# A nanobody against a polyhydroxyalkanoic acid system protein

A phenylalanine on a target helix sits at the heart of this site, with a proline-bearing loop, two strands and several methionines nearby. The target is a polyhydroxyalkanoic acid system protein from Pseudomonadota, and the binder is a nanobody. All structures here are modelled, so every effect on binding is a prediction, not a measurement.

Target sequence: MATIPFDVPHSLGRDEARARIQAGLPKLAEHIPGGGTVSDHWTGTDALTLTIIAMGQSVEAKMDIEDTRIAGTVKVPMMLSMMSGPIADFVKTSAEKMLAKPAA

Starting nanobody: EVQLVESGGGLVQPGGSLRLSCAASGFLSDKYLLSWVRQAPGKGLEWVSYILEKMGLFNYADSVKGRFTISRDNSKNTLYLQMNSLRAEDTASYYCARMPLFGFKPGVWGQGTLVTVSS

Predicted complex (target, then binder):
Amino acid sequence: MATIPFDVPHSLGRDEARARIQAGLPKLAEHIPGGGTVSDHWTGTDALTLTIIAMGQSVEAKMDIEDTRIAGTVKVPMMLSMMSGPIADFVKTSAEKMLAKPAA
Amino acid sequence: EVQLVESGGGLVQPGGSLRLSCAASGFLSDKYLLSWVRQAPGKGLEWVSYILEKMGLFNYADSVKGRFTISRDNSKNTLYLQMNSLRAEDTASYYCARMPLFGFKPGVWGQGTLVTVSS
């Protein structure tokens, strides 16, 4: 397993950031290059674990939602190690885009 | 079915530039990773650059950052790699690929184009 940290700064406060992430989760799978599914698990009020499943492989992303950032990690199986950069970038950018869109 | 054909490789001196093209002959969705991958003689595959245009996501290997630029022209269904300040270490076969996020198979790959950087 390769573990890649990422950090997404924001100025929303954790309650608004959490609301935006929660509102964006149902659409995440639609953006997976080549398709896939997403399972989300809130392990605490502001702690989220995502499991992204495609092609018989799974990738785990953990996010801690803080007042001024989301601190996260992506765990990539060694079989996917060449793709670890794009996978981590996809997760980070997905979080950035969710935070940019009001939960309304 | 998508087919990818690379062109623009050749012999170039260190410090020179080349632009690689990857022409697609089928559906080239903005929902796939479009990538350049290279293989130096006797070495494994090295991922050079990718674009996921729908998300505005572009990135490069550290070894080529600041020297190479990936781009796409949707009107010509073509992916490009602009390579500047070429070094001997950039000598490789360069492949264009359309890939899912999770690995190379069932990705679509071109045949490759050889770039040789030599005096």
């Amino acid at each position: 397993m390769a573990t890649i940290p990422f950090d997404v700064p924001h100025s929303l406060g954790r309650d608004e950031a959490r609301a935006r992430i929660q509102a964006g989760l149902p659409k995440l799978a639609e953006h997976i290059p080549g398709g896939g599914t997403v399972s989300d698990h809130w392990t605490g009020t502001d702690a989220l674990t995502l499991t992204i499943i495609a092609m018989g492989q799974s990738v785990e992303a953990k996010m801690d939602i803080e007042d001024t950032r989301i601190a996260g990690t992506v765990k990539v199986p060694m079989m996917l190690s060449m793709m670890s950069g794009p996978i981590a970038d996809f997760v980070k950018t997905s979080a950035e885009k969710m935070l940019a869109k009001p939960a309304a | 079915e998508v087919q990818l054909v690379e062109s623009g490789g050749g012999l170039v001196q260190p410090g020179g530039s080349l632009r690689l093209s990857c022409a697609a002959s089928g559906f080239l969705s903005d929902k796939y990773l479009l990538s350049w991958v290279r293989q130096a003689p006797g070495k494994g595959l090295e991922w050079v650059s990718y674009i996921l245009e729908k998300m505005g996501l572009f990135n490069y290997a550290d070894s080529v950052k600041g020297r190479f630029t990936i781009s796409r022209d949707n009107s010509k269904n073509t992916l490009y790699l602009q390579m500047n300040s070429l070094r001997a270490e950039d000598t490789a076969s360069y492949y264009c690929a359309r890939m899912p996020l999770f690995g190379f198979k069932p990705g679509v790959w071109g045949q490759g184009t050889l770039v040789t950087v030599s005096s």

Numbering runs sequentially along each chain, not by an antibody scheme. Each design makes substitutions in the template, meaning the best nanobody so far, which is initially the starting one.

## The edges of the interface

How does P106S, in CDR3, affect the thermodynamic favourability of binding?

Prediction: It rises sharply. The proline has no steady target contact, and serine only grazes target M55, while binder L33 gains packing on target P86. These changes hardly explain so large a gain; removing proline's rigid ring may let the loop settle better. S106 enters the template.

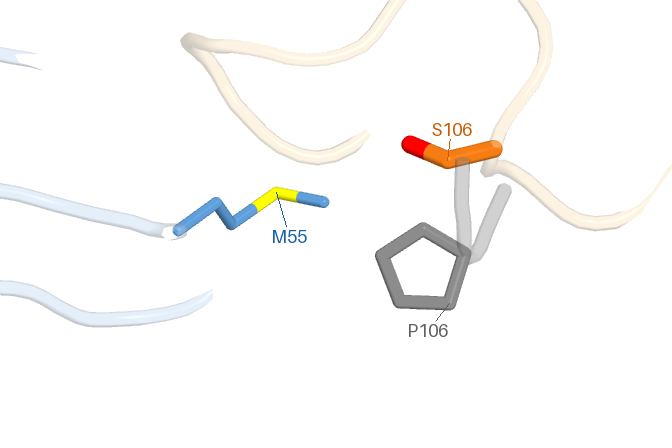
P106S beside target M55, with the old side chain gray, the new one orange and target residues blue, as in every close-up. Throughout, dashed lines are the polar contacts of just the one model drawn; the discussion ignores those that don't recur across predictions.

Imagine the template with M55I and G56D in CDR2. How would its affinity compare?

Prediction: It is higher. Isoleucine keeps the methionine's packing on target H31, F90 and T93 but gives up S94 and K97. Where glycine had no steady contact, D56 forms a salt bridge with target K97, and binder L57 now reaches target F90. The charge pair plausibly helps, though neither substitution is tested alone. Both are carried forward.

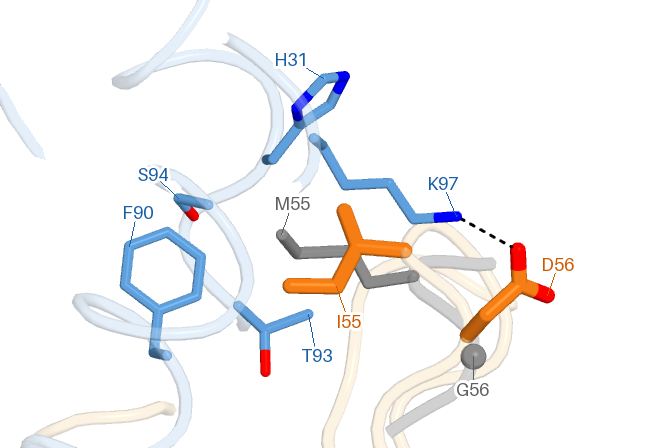
M55I and G56D with target H31, F90, T93, S94 and K97.

## The hydrophobic centre and its neighbours

Is L52E in CDR2 with F104V in CDR3 an upgrade for binding?

Prediction: No, it is a downgrade. Binder L52 packs on target P33 and F90, whereas glutamate holds no steady contact. V104 still touches target M82 and M83, as the phenylalanine does. A charge in a nonpolar spot is the likelier culprit, but the smaller valine may contribute. The template stands.

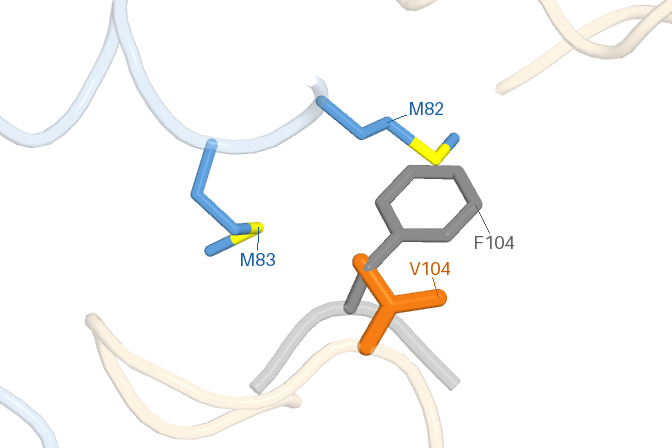
F104V against target M82 and M83.

Would ordering Y32K in CDR1 with S106N in CDR3 give me a better binder?

Prediction: No, a worse one. Tyrosine packs on target G34, while lysine only brushes P33 and G34, and binder K31 loses its backbone hydrogen bond to G34. N106 rests more fully on target M55 than serine does. The contacts do not settle which substitution is responsible, and neither is kept.

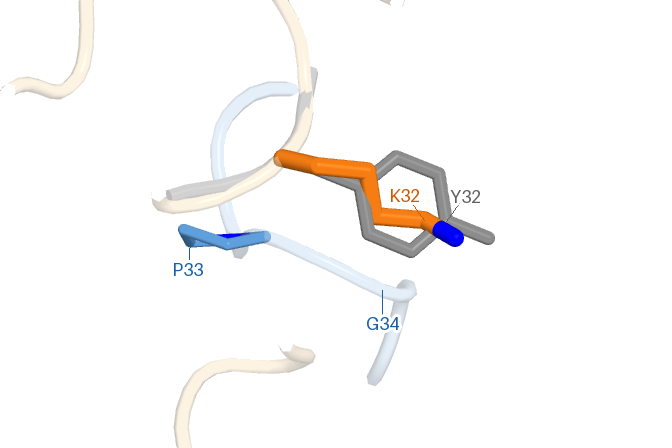
Y32K near target P33 and G34.

Do I55W in CDR2 and F102V in CDR3 bring about stronger binding?

Prediction: No, binding weakens greatly. Tryptophan adds contacts with target S94 and K97, but the salt bridge from binder D56 disappears. Binder F102 fills a pocket lined by target I52, I53, A54, Q57, S58, V59, L80 and I87; valine reaches only A54 and Q57. Emptying that largely hydrophobic pocket probably costs much, though the tryptophan may share the blame. The pair is dropped.

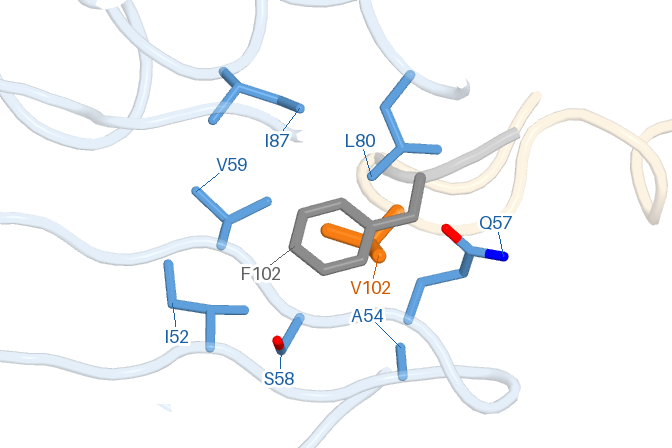
F102V among target I52, A54, Q57, S58, V59, L80 and I87.

Could you tell me whether P100Y with F104Y, both in CDR3, is likely to hurt the interaction?

Prediction: Yes, badly. Y100 keeps the proline's contact with target M55 and adds G34, and Y104 stays on target M82 and M83. Binder L57 loses target F90, and binder F102 loses target S58. The contacts explain little; proline may shape the loop, or a hydroxyl may suit the methionines poorly. The template is unchanged.

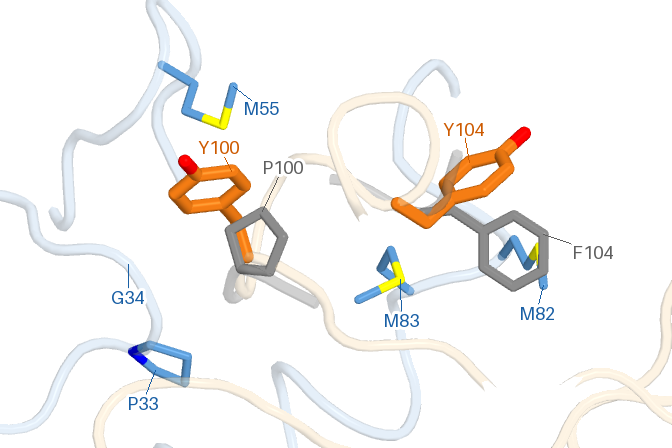
P100Y and F104Y with target P33, G34, M55, M82 and M83.

## The helix face and the tip of CDR3

What do L57Y in CDR2 and F102Y in CDR3 do to the favourability of binding?

Prediction: It falls steeply, and the model finds no reliable placement for the binder. In the template, L57 lies on target D89, F90 and T93, and F102 occupies the pocket. A larger ring against the helix or a buried hydroxyl could each be disruptive, but no new contacts can be trusted. Neither is adopted.

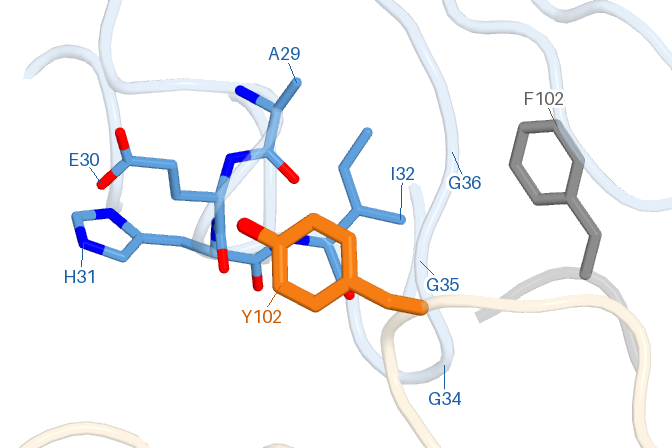
F102Y, with the variant laid onto the template's pose, shown with target A29, E30, H31, I32 and G34 to G36.

Suppose a design differs from the template only by L57P in CDR2 and G103N in CDR3. How does its affinity compare?

Prediction: It is much lower. Proline loses all of the leucine's steady contacts with the target helix, and binder L52 slips off target P33. N103 packs on target M55, which glycine only skims. Both substitutions restrict the backbone, so either could distort its loop. The design is set aside.

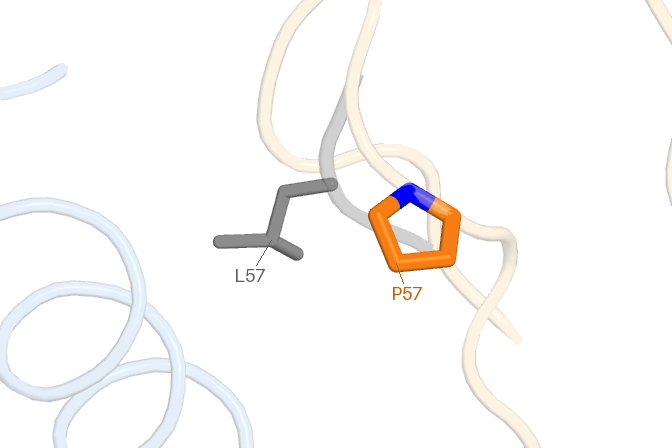
L57P, with the old binder laid onto the new pose and no target residue close enough to draw.

Is I55D in CDR2 with L101Y in CDR3 an improvement?

Prediction: No, it is a large step down, with no dependable bound structure. Binder I55 normally covers target H31, F90 and T93. Binder L101 nestles among target I32, P33, I87 and F90, its backbone hydrogen-bonded to P33. Aspartate may be too polar for the first site, or tyrosine too large for the second. The template stays.

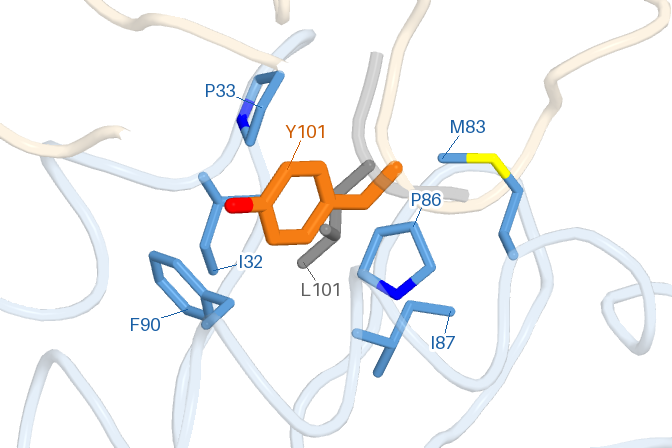
L101Y among target I32, P33, M83, P86, I87 and F90.

Would I get a better binder by ordering K54T with I55A in CDR2?

Prediction: No, a weaker one. Threonine packs on target H31 just as lysine does. Alanine keeps target T93 but loses H31 and F90, and binder L57 also leaves F90. Thinner cover over that aromatic ring is a plausible cause, although I55A is not isolated. Both are discarded.

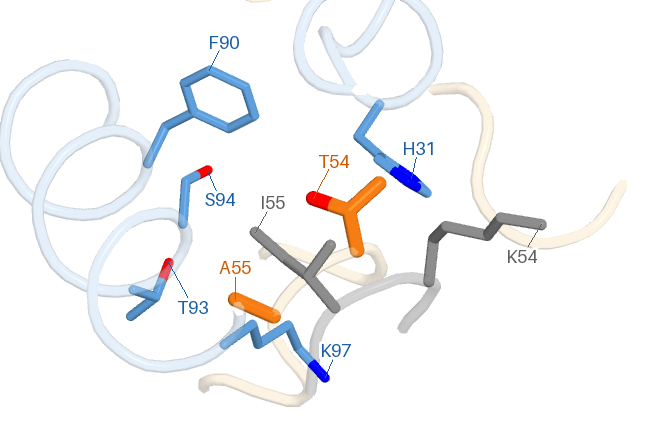
I55A and K54T with target H31, F90, T93, S94 and K97.

Does L52P in CDR2 strengthen binding?

Prediction: No, binding weakens drastically, and the model cannot dock the design with confidence. Leucine spans target P33 and F90. Proline is shorter, lacks a backbone NH and may bend the start of CDR2. Together with the glutamate design, this suggests a need for a nonpolar side chain with leucine's reach. L52 remains.

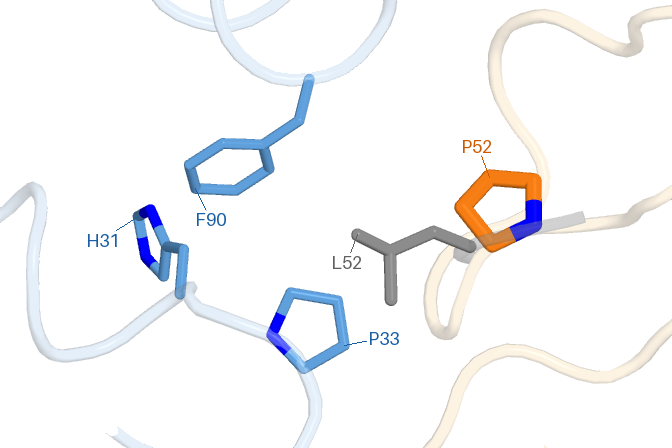
L52P, with the variant laid onto the template's pose, near target H31, P33 and F90.

Is F102I in CDR3 likely to harm the interaction?

Prediction: Yes, it probably does. Isoleucine retains target I52, A54 and L80 but loses I53, Q57, S58, V59 and I87. Since this substitution stands alone, it suggests that hydrophobicity is not enough and the pocket needs the ring's breadth. That also fits the valine design, while the tyrosine design hints at little tolerance for a hydroxyl. F102 is retained.

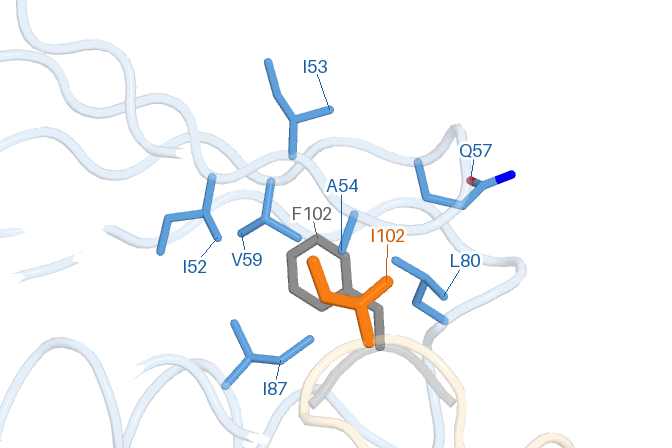
F102I with target I52, I53, A54, Q57, V59, L80 and I87.

## Around target D89

How does L57I in CDR2 change the favourability of binding?

Prediction: It is essentially unaffected. Isoleucine packs on target D89, F90 and T93, just like leucine. This surface apparently accepts either branching pattern in an aliphatic side chain of this size. The template keeps leucine.

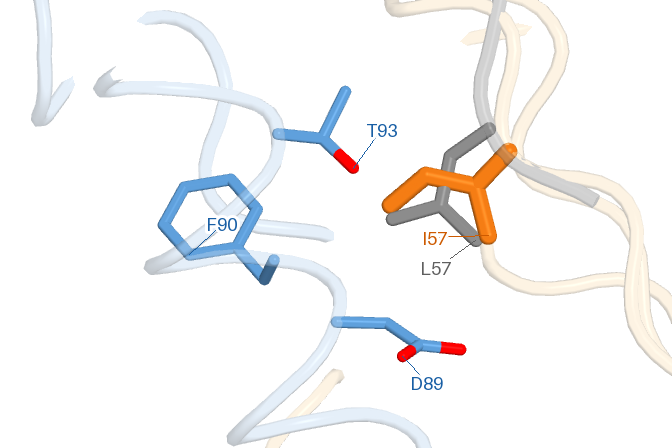
L57I against target D89, F90 and T93.

Picture the template with only Y50K, in CDR2. How would its affinity compare?

Prediction: It is far lower. Tyrosine packs on target P86 and D89 and hydrogen-bonds to D89. Lysine still touches P86 and forms a salt bridge with D89, but loses the packing on it, and binder L57 loses target F90. The charge pair seemingly cannot replace a rigid ring that both covers the helix and positions a hydroxyl. Y50 stays.

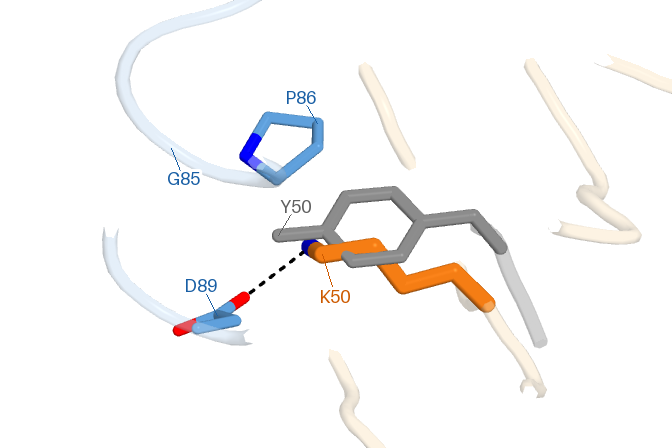
Y50K with target G85, P86 and D89.

## Beside the target's loops

Is G103M in CDR3 an upgrade?

Prediction: No, a downgrade. Glycine lightly touches target M55 and M83, while methionine packs on M55 alone. That fuller contact does not explain the loss. Since the asparagine design also fares poorly, the loop may need glycine's flexibility or small size next to binder F102. Glycine is kept.

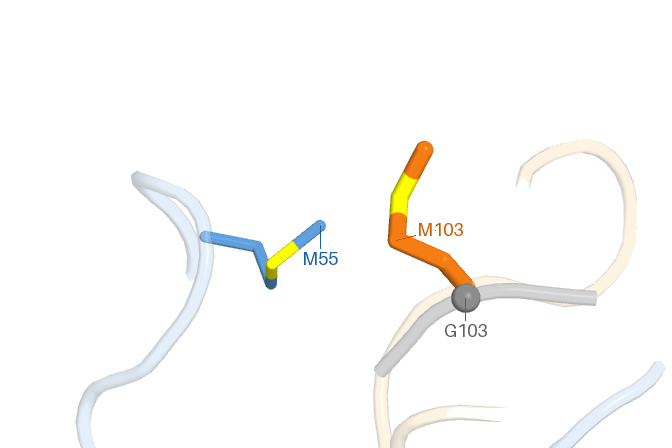
G103M beside target M55.

Would ordering Y32V in CDR1 with K54S in CDR2 give me a better binder?

Prediction: Yes, a better one. Serine hydrogen-bonds to target H31, where lysine only packs. Valine gives up the tyrosine's packing on target G34 and just grazes P33. Binder K31 loses its backbone bond to target G34, and binder L33 leaves target P86. The new hydrogen bond may outweigh these losses, but the substitutions are not tested separately. Both join the template.

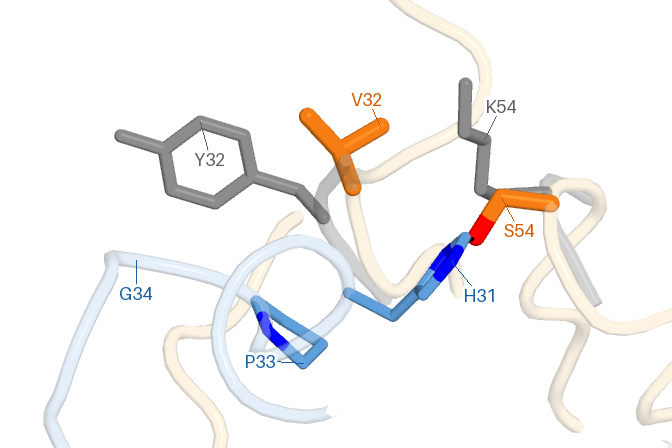
Y32V and K54S with target H31, P33 and G34.

## What this target wants

The best design carries Y32V, K54S, M55I, G56D and P106S. It is predicted to bind far better than the start, with a confidently modelled interface.

Its sequence: EVQLVESGGGLVQPGGSLRLSCAASGFLSDKVLLSWVRQAPGKGLEWVSYILESIDLFNYADSVKGRFTISRDNSKNTLYLQMNSLRAEDTASYYCARMPLFGFKSGVWGQGTLVTVSS

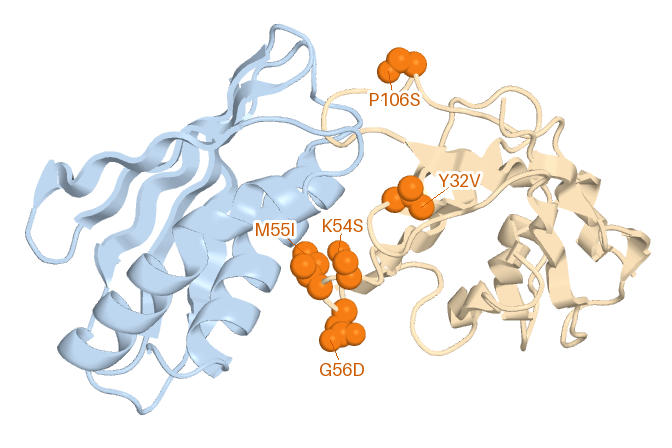
The whole final complex, with the target pale blue, the binder pale orange and side chains that differ from the start as orange spheres.

The predictions favor a closely fitted hydrophobic centre. Binder F102 fills the pocket between the target's strands, L80 and I87. Binder L52 and L101 cover target P33 and F90, while I55 and leucine or isoleucine at 57 lie along F90 and T93. Binder F104 and W47 rest on the target's M82 and M83 loop.

Around that centre, the favored designs place binder Y50 and N59 at target D89, an aspartate at 56 opposite target K97, and a serine at 54 beside target H31, although these last two arrive with other substitutions. In CDR3, the models prefer glycine at 103 and serine over proline at 106.

They argue against shrinking F102, trading Y50 for lysine or putting proline at 52. Less certainly, because the evidence comes from paired substitutions, they disfavor charges at 52 and 55, proline at 57, and tyrosines at 57, 100, 101, 102 and 104.